The starting design was a 64-residue minibinder with two helices and a short C-terminal strand, and it had no reliably modelled position on its target, succinyl-CoA:3-ketoacid-coenzyme A transferase. Every structure and binding effect described here was computed, and none was measured.

Target sequence: MIRGSHMDITVLGALQCSQFGDLANWMIPGKLVKGMGGAMDLVSAPGARVIVVMEHVSKGGEPKILSSCDLPLTGKGVISRIITDMAVFDVNTQQGLTLIEVRSDLSVDDIKKATAAPFRVSEHLKPMGQAPLNQ

Starting binder: DEDESEEELRERRKVGGKIVRLIRVHFGDDKSPESIPKRMRMLHALFRFLEENKNWGGVNVVVV

This is the structural model for those sequences.
Amino acid sequence: MIRGSHMDITVLGALQCSQFGDLANWMIPGKLVKGMGGAMDLVSAPGARVIVVMEHVSKGGEPKILSSCDLPLTGKGVISRIITDMAVFDVNTQQGLTLIEVRSDLSVDDIKKATAAPFRVSEHLKPMGQAPLNQ
Amino acid sequence: DEDESEEELRERRKVGGKIVRLIRVHFGDDKSPESIPKRMRMLHALFRFLEENKNWGGVNVVVV
Repeated sequence: MIRGSHMDITVLGALQCSQFGDLANWMIPGKLVKGMGGAMDLVSAPGARVIVVMEHVSKGGEPKILSSCDLPLTGKGVISRIITDMAVFDVNTQQGLTLIEVRSDLSVDDIKKATAAPFRVSEHLKPMGQAPLNQ
Repeated sequence: DEDESEEELRERRKVGGKIVRLIRVHFGDDKSPESIPKRMRMLHALFRFLEENKNWGGVNVVVV
């Protein structure tokens, strides 16, 4: 899995993320958990970094970034970055979330309203990148 | 069966000379024009993160 001292990066969707990097990403209820077992192997590897890409809020309007997850965990303290359609957070498993990017049409207050976890705001907060070099 | 996102994401790709394994990625059935900018924004932020962290050995994209 790990090649020398380089770490592997695993990109997953999620149902919930906690402020301390816990991951719950059950994509298929119950009997189709075998895909989830593969994800657990990827997040368990030494030196692995997990990046979550997901919508910030569920279809029902519920925040997916929480103080603590209430669904079964796929991994505990494994997430290093959360990327949503609204924002980007760095995750420190001891100190919690830091907001580092916000969609250019949104404010930090908009992110607070959509997030059910405390977070700090980076001193170098920037807009979520549009891709000026690509289209 | 003709889910474009599944077909687009099953391939191995190179990013910065490294191999990205796209295992299973699905953005759901949202076909609205608004879903495309969401996906592009998230992918752009992901690729920028990958460029910032060039010491990675490989990338496994399982579910997005």

Each trial made a few swaps in the binder and was compared with the reference, the best design up to that point.

Trial 1, V59S/N60Q/V63A, gave a predicted loss. It trimmed two valines in and just beyond the binder's strand and lengthened an amide side chain. Neither version had a dependable placement, so contacts could not explain the drop.

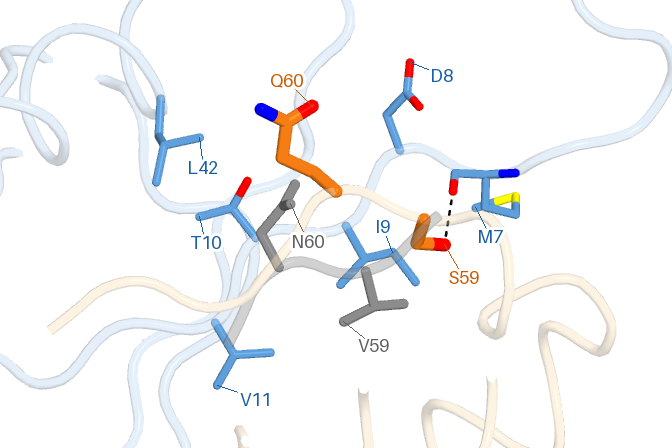
N60Q and V59S near the target's Asp8, Ile9, Val11 and Leu42, with old side chains gray, new ones orange and target residues blue. Only one of the repeated predictions is pictured each time, with dashes for its possible hydrogen bonds; the discussion ignores those that don't recur across predictions.

Trial 2, R41A/A45P/L50V, scored level with the reference. It shortened two side chains in the second helix and inserted a proline, which tends to disrupt helices. The binder still had no clear site, so the tie said little about what these positions tolerated.

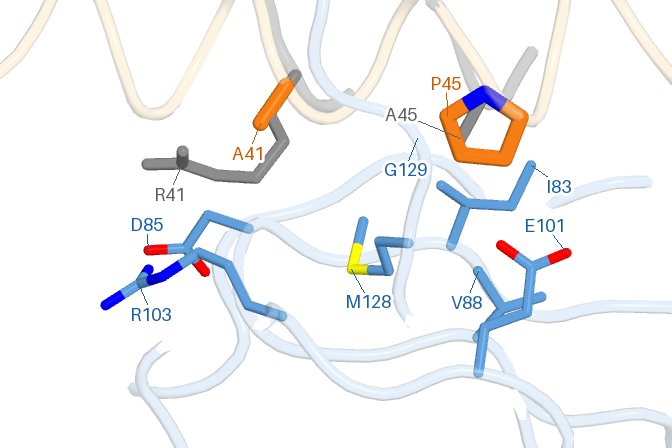
A45P and R41A with the target's Ile83, Asp85, Arg103 and Met128.

Trial 3, L46T/R48V, brought a large predicted gain and became the reference. The binder now settled against the target. In its second helix, Thr46 lightly brushed the target's Val11, Val53 and Ile83, while Val48 made no lasting contact. A smaller side chain at 46 may have let the helix approach this hydrophobic patch, though the two swaps were not tested apart.

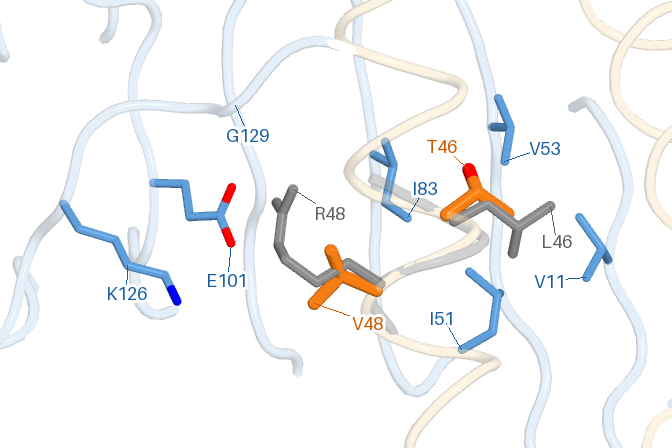
L46T and R48V with the target's Val11, Val53, Ile83 and Glu101.

Trial 4, F49Y/N60H, scored above the reference and replaced it. Like the phenylalanine, the binder's Tyr49 lay against the target's Ile9, Ile51 and Arg81, but it also hydrogen-bonded to the target's Arg49. In the binder's strand, His60 kept the backbone pairing with the target's Ile9 and Val11 and the contact with Leu42, adding packing on Asp8 and a hydrogen bond to Arg3. Either swap could have helped, since both added polar contacts while preserving hydrophobic ones.

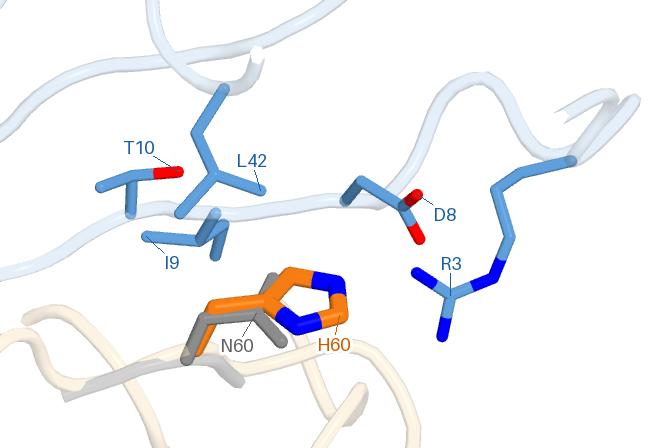
N60H with the target's Arg3, Asp8, Ile9 and Leu42.

Trial 5, L22D/K38D, led to a large predicted loss. Leu22, in the binder's first helix, had covered the target's Val11 and Leu12, and aspartate gave that up. In the second helix, Asp38 formed a salt bridge with the target's Arg103 but put a negative charge beside Asp85, where lysine had rested. The binder shifted, plausibly from both lost packing and repulsion.

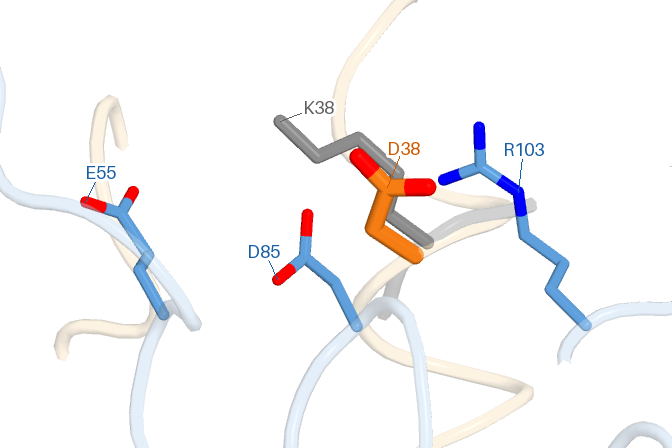
K38D with the target's Glu55, Asp85 and Arg103.

Trial 6, K38N/R41F/N55G, fell far below the reference. The binder's Asn38 hydrogen-bonded to the target's Asp85 but offered it no opposite charge. Phe41 kept the arginine's packing on the target's Arg103, Met128 and Gln130 without its hydrogen bond to Gln130, and loop position 55 stayed marginal. The binder moved, and its Leu22 and Ile23 left their hydrophobic partners, which may have been the main cost.

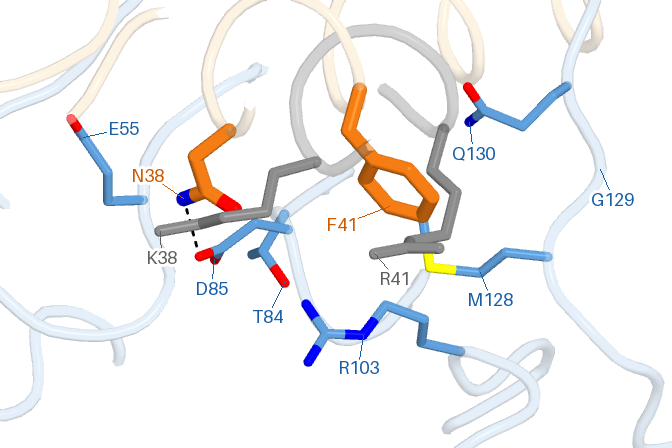
R41F and K38N with the target's Asp85, Arg103, Met128 and Gln130.

With R41S/H44F/V64A, trial 7 left predicted binding essentially unchanged. The binder's Ser41 touched only the target's Met128, Phe44 kept Gly129 but lost Gln130 and Ala131, and the terminal Ala64 let go of Met27. Those contacts may have been worth little, or removing the binder's Arg41 from beside the target's positive Arg103 may have offset their loss.

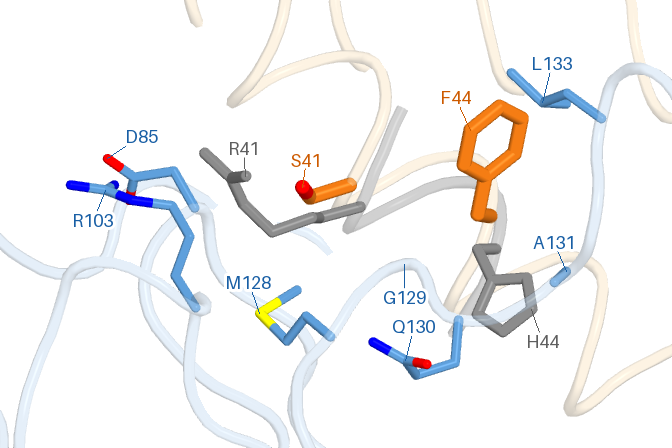
R41S and H44F with the target's Arg103, Met128, Gly129 and Gln130.

Trial 8, R41L/N55D/V61I, scored below the reference. The binder's Leu41 packed against the target's Arg103 and Met128 without charge repulsion but lost Gln130. Asp55 stayed peripheral, and Ile61 in the strand met the target's Val11 more fully. The binder's Asn53 slipped off the target's Ile9, but with contacts both won and lost, the cause was unclear.

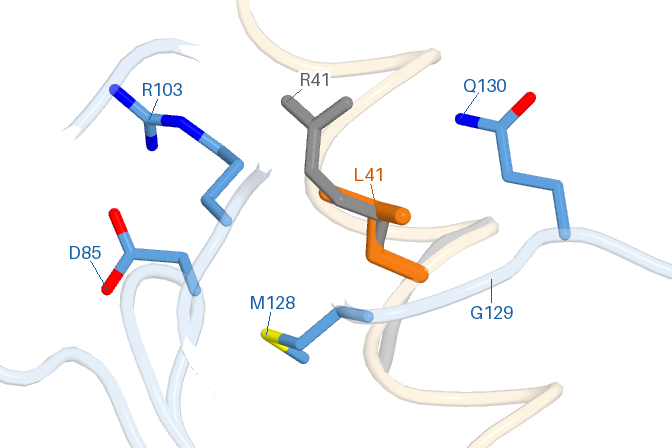
R41L with the target's Arg103, Met128 and Gln130.

For trial 9, F27V/N53Q/V63L, the result was a large predicted loss. The binder's Phe27 had leaned on the target's Glu55 and its Asn53 on Ile9, while Val63 had no regular partner. The variant could not be placed with confidence, leaving no new contacts to show which swap was responsible.

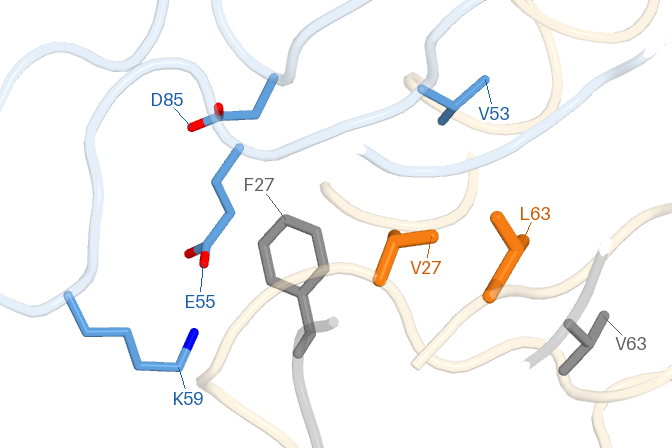
F27V and V63L, laid onto the earlier design's pose, with the target's Val53, Glu55 and Lys59.

Trial 10, T46S/L50V, also scored far below the reference. Each swap removed a carbon from the second helix, where Thr46 had grazed the target's Val11, Val53 and Ile83 and Leu50 had packed against Ile9 and Val11. The binder lost its defined placement, perhaps because the shorter side chains left this hydrophobic surface poorly filled.

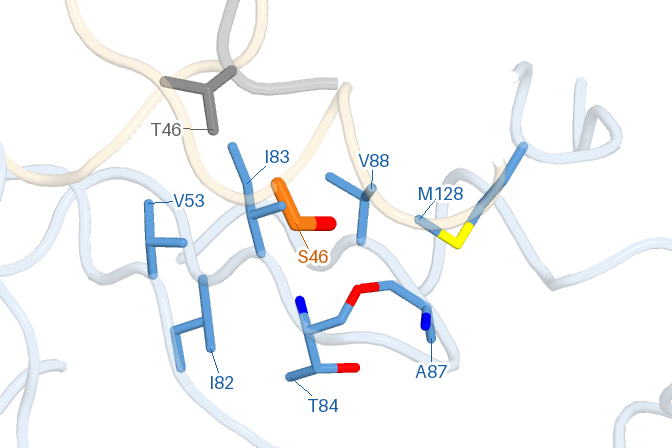
T46S, laid onto the earlier design's pose, with the target's Val53 and Ile83.

Trial 11, I23L/F27V/V48R, produced a predicted gain and became the reference. In the binder's first helix, Leu23 kept the contact with the target's Val53, and Val27 touched Met54 as well as Glu55. The restored Arg48 formed a salt bridge with the target's Glu101, despite lying near the positive Lys126. Arginine was therefore compatible with this site, which suggested that L46T had driven the gain in trial 3. Likewise, F27V had probably not caused the loss in trial 9 by itself.

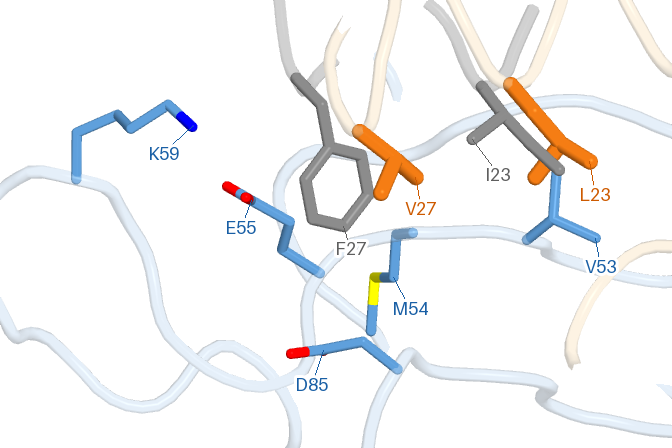
F27V and I23L with the target's Val53, Met54 and Glu55.

Trial 12, L22F/H26Y/T46A, caused a large predicted loss. The binder's Leu22 had fitted against the target's Val11, Leu12 and Val53, and His26 against Gly13, but neither larger ring held a contact. Ala46 lost the target's Val11 and only grazed Ile83. The binder's Leu23 and Val27 shed contacts too, suggesting that the first helix could not seat with the added bulk.

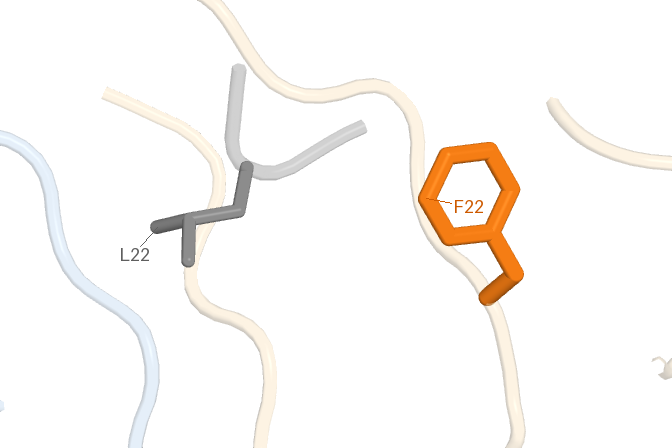
L22F, with the old binder laid onto the new pose and no target residue near enough to draw.

Trial 13, E4L/R41I/T46V, scored above the reference and took its place. The binder's Ile41 packed against the target's Arg103 and Met128, removing a close pairing of positive charges. Val46, similar in shape to threonine but nonpolar, sat lightly by the target's Val53 and Ile83, while Leu4 stayed clear of the interface. The binder's Lys38 also gained a salt bridge with the target's Asp85, and Val27 a backbone hydrogen bond to Lys59. Since leucine at 41 had accompanied a loss, removing that charge was no guarantee of a gain.

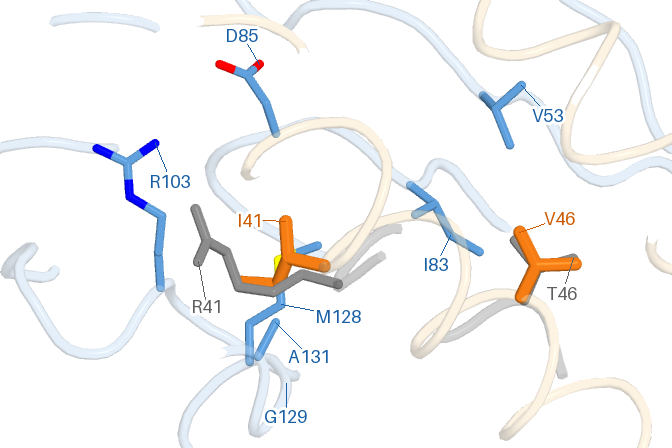
R41I and T46V with the target's Val53, Ile83, Arg103 and Met128.

Trial 14, I36P/I41K/E52R, ended in a large predicted loss, and the binder no longer had a trustworthy placement. Lys41 would have returned a positive charge to the target's Arg103, and Arg52 reversed the charge of a glutamate paired with the target's Arg81. Position 36 had made no contact, but proline there could have disturbed the second helix.

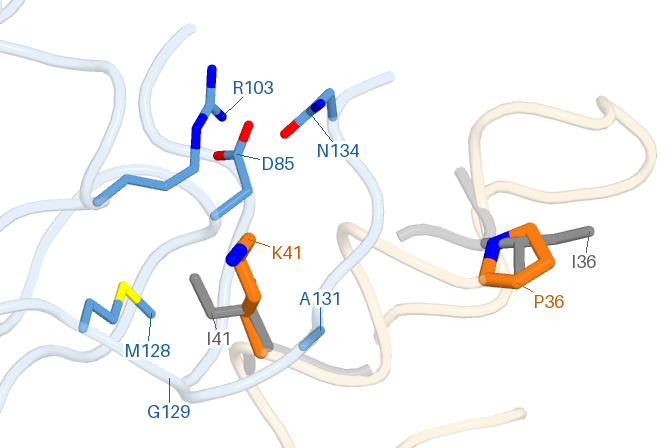
I41K and I36P with the target's Asp85, Arg103 and Met128.

Trial 15, L9E/I19V/V64N, landed far below the reference. The binder's positions 9 and 19, in the first helix, had no stable target contact before or after, and Asn64 only skimmed the target's Asn25 and Val33. Yet the binder's Leu22 lost the target's Leu12 and Val53, and Val27 lost Glu55, hinting at an indirect effect on how that helix sat.

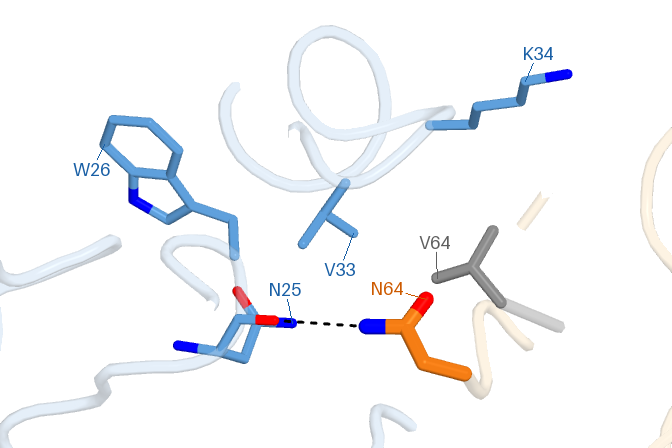
V64N with the target's Asn25, Trp26 and Val33.

In trial 16, R12K/V64N gave another large predicted loss. The binder's position 12 stayed away from the target, Asn64 brushed the target's Asn25 and Met36, and Leu22 again lost Val53. Sharing V64N with the previous trial made that swap a suspect, although alanine there had been tolerated and the contacts offered no clear mechanism.

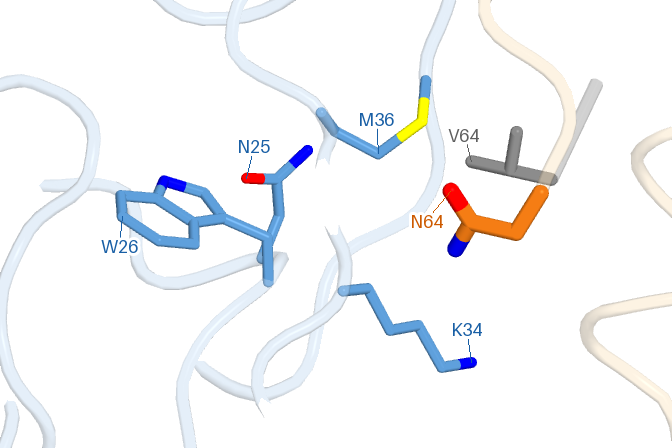
V64N with the target's Asn25, Trp26 and Met36.

Trial 17, L22K/V27I, scored far below the reference. The binder's Lys22 abandoned the target's Val11, Leu12 and Val53, a nonpolar patch ill suited to a charge. Ile27 reached the target's Val53 but gave up Glu55 and the hydrogen bond to Lys59, and the binder's His26 left Gly13. Aspartate, phenylalanine and lysine at 22 had now all lost leucine's contacts, suggesting that both size and hydrophobicity mattered.

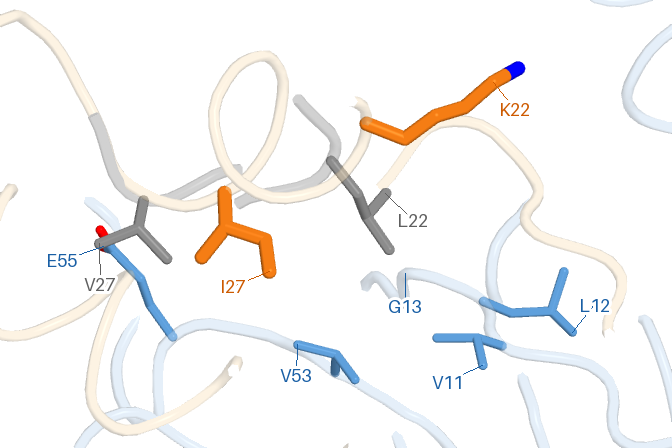
L22K and V27I with the target's Val11, Leu12, Val53 and Glu55.

A large predicted loss followed R48K/Y49T/E52L in trial 18, and the binder's placement became uncertain. Threonine could hardly have covered the target's Ile9, Ile51 and Arg81 as the tyrosine ring had. Leu52 could not keep the salt bridge to the target's Arg81, although Lys48 retained a charge suited to Glu101. The missing ring and acid seemed the likelier causes.

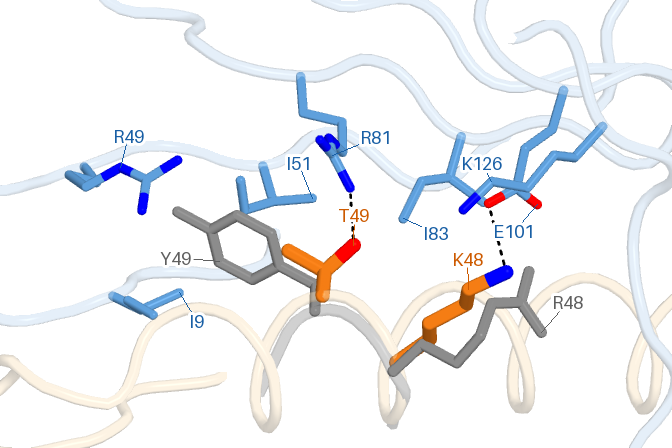
Y49T and R48K with the target's Ile9, Ile51, Arg81 and Glu101.

Trial 19, L23D/K38R/Y49F, came out far below the reference. The binder's Asp23 lost the target's Val53, and Arg38 kept the salt bridge to Asp85 but not the one to Glu55. Phe49 preserved the tyrosine's packing. The binder shifted and its Leu22 came off the target, so the new charge at 23 was the most plausible cause.

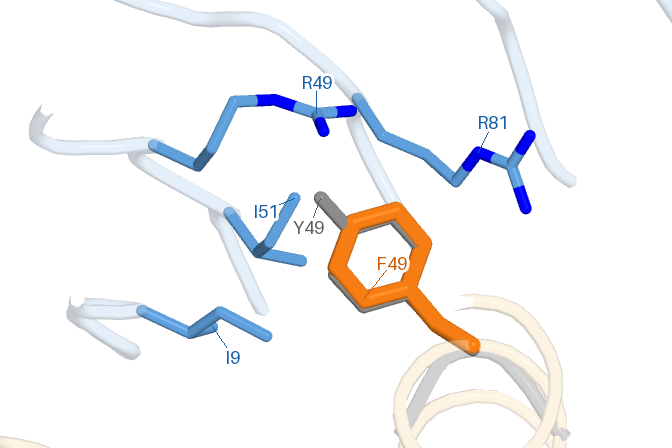
Y49F with the target's Ile9, Arg49, Ile51 and Arg81.

The best design overall came from trial 13. It carried E4L/I23L/F27V/R41I/L46V/F49Y/N60H relative to the start, scored far above it, and had a confidently predicted interface.

Final binder: DEDLSEEELRERRKVGGKIVRLLRVHVGDDKSPESIPKRMIMLHAVFRYLEENKNWGGVHVVVV

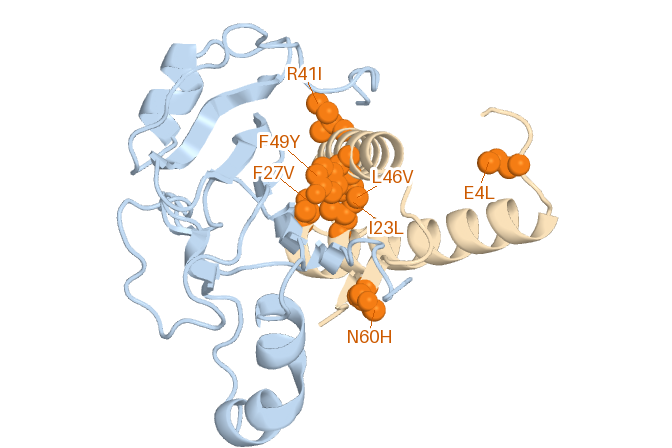
The final complex, with the target pale blue, the binder pale orange and side chains that differ from the start as orange spheres.

The predictions favored a binder that covered the target's hydrophobic strands with closely fitted side chains. The binder's Leu22 and Leu23 served the patch formed by the target's Val11, Leu12 and Val53, while Met42 and Ala45 lay against Ile83. Position 46 did best with a small branched residue, valine or threonine, and an aromatic ring at 49 joined Leu50 and Asn53 on the target's Ile9. Alongside, the binder's Gly58, His60 and Val62 paired through their backbones with the target's Ile9 and Val11.

Around that core, the predictions favored complementary charges: the binder's Lys38 by the target's Glu55 and Asp85, Arg48 by Glu101, and Glu52 by Arg81, with a neutral Ile41 against Arg103 and Met128. They disfavored designs with a charge at binder position 22 or 23, extra bulk at 22 and 26, an acid at 38, serine or alanine at 46, no ring at 49, no acid at 52, or asparagine at 64. Because the swaps always came in groups, these preferences remained inferences from their combined predicted effects.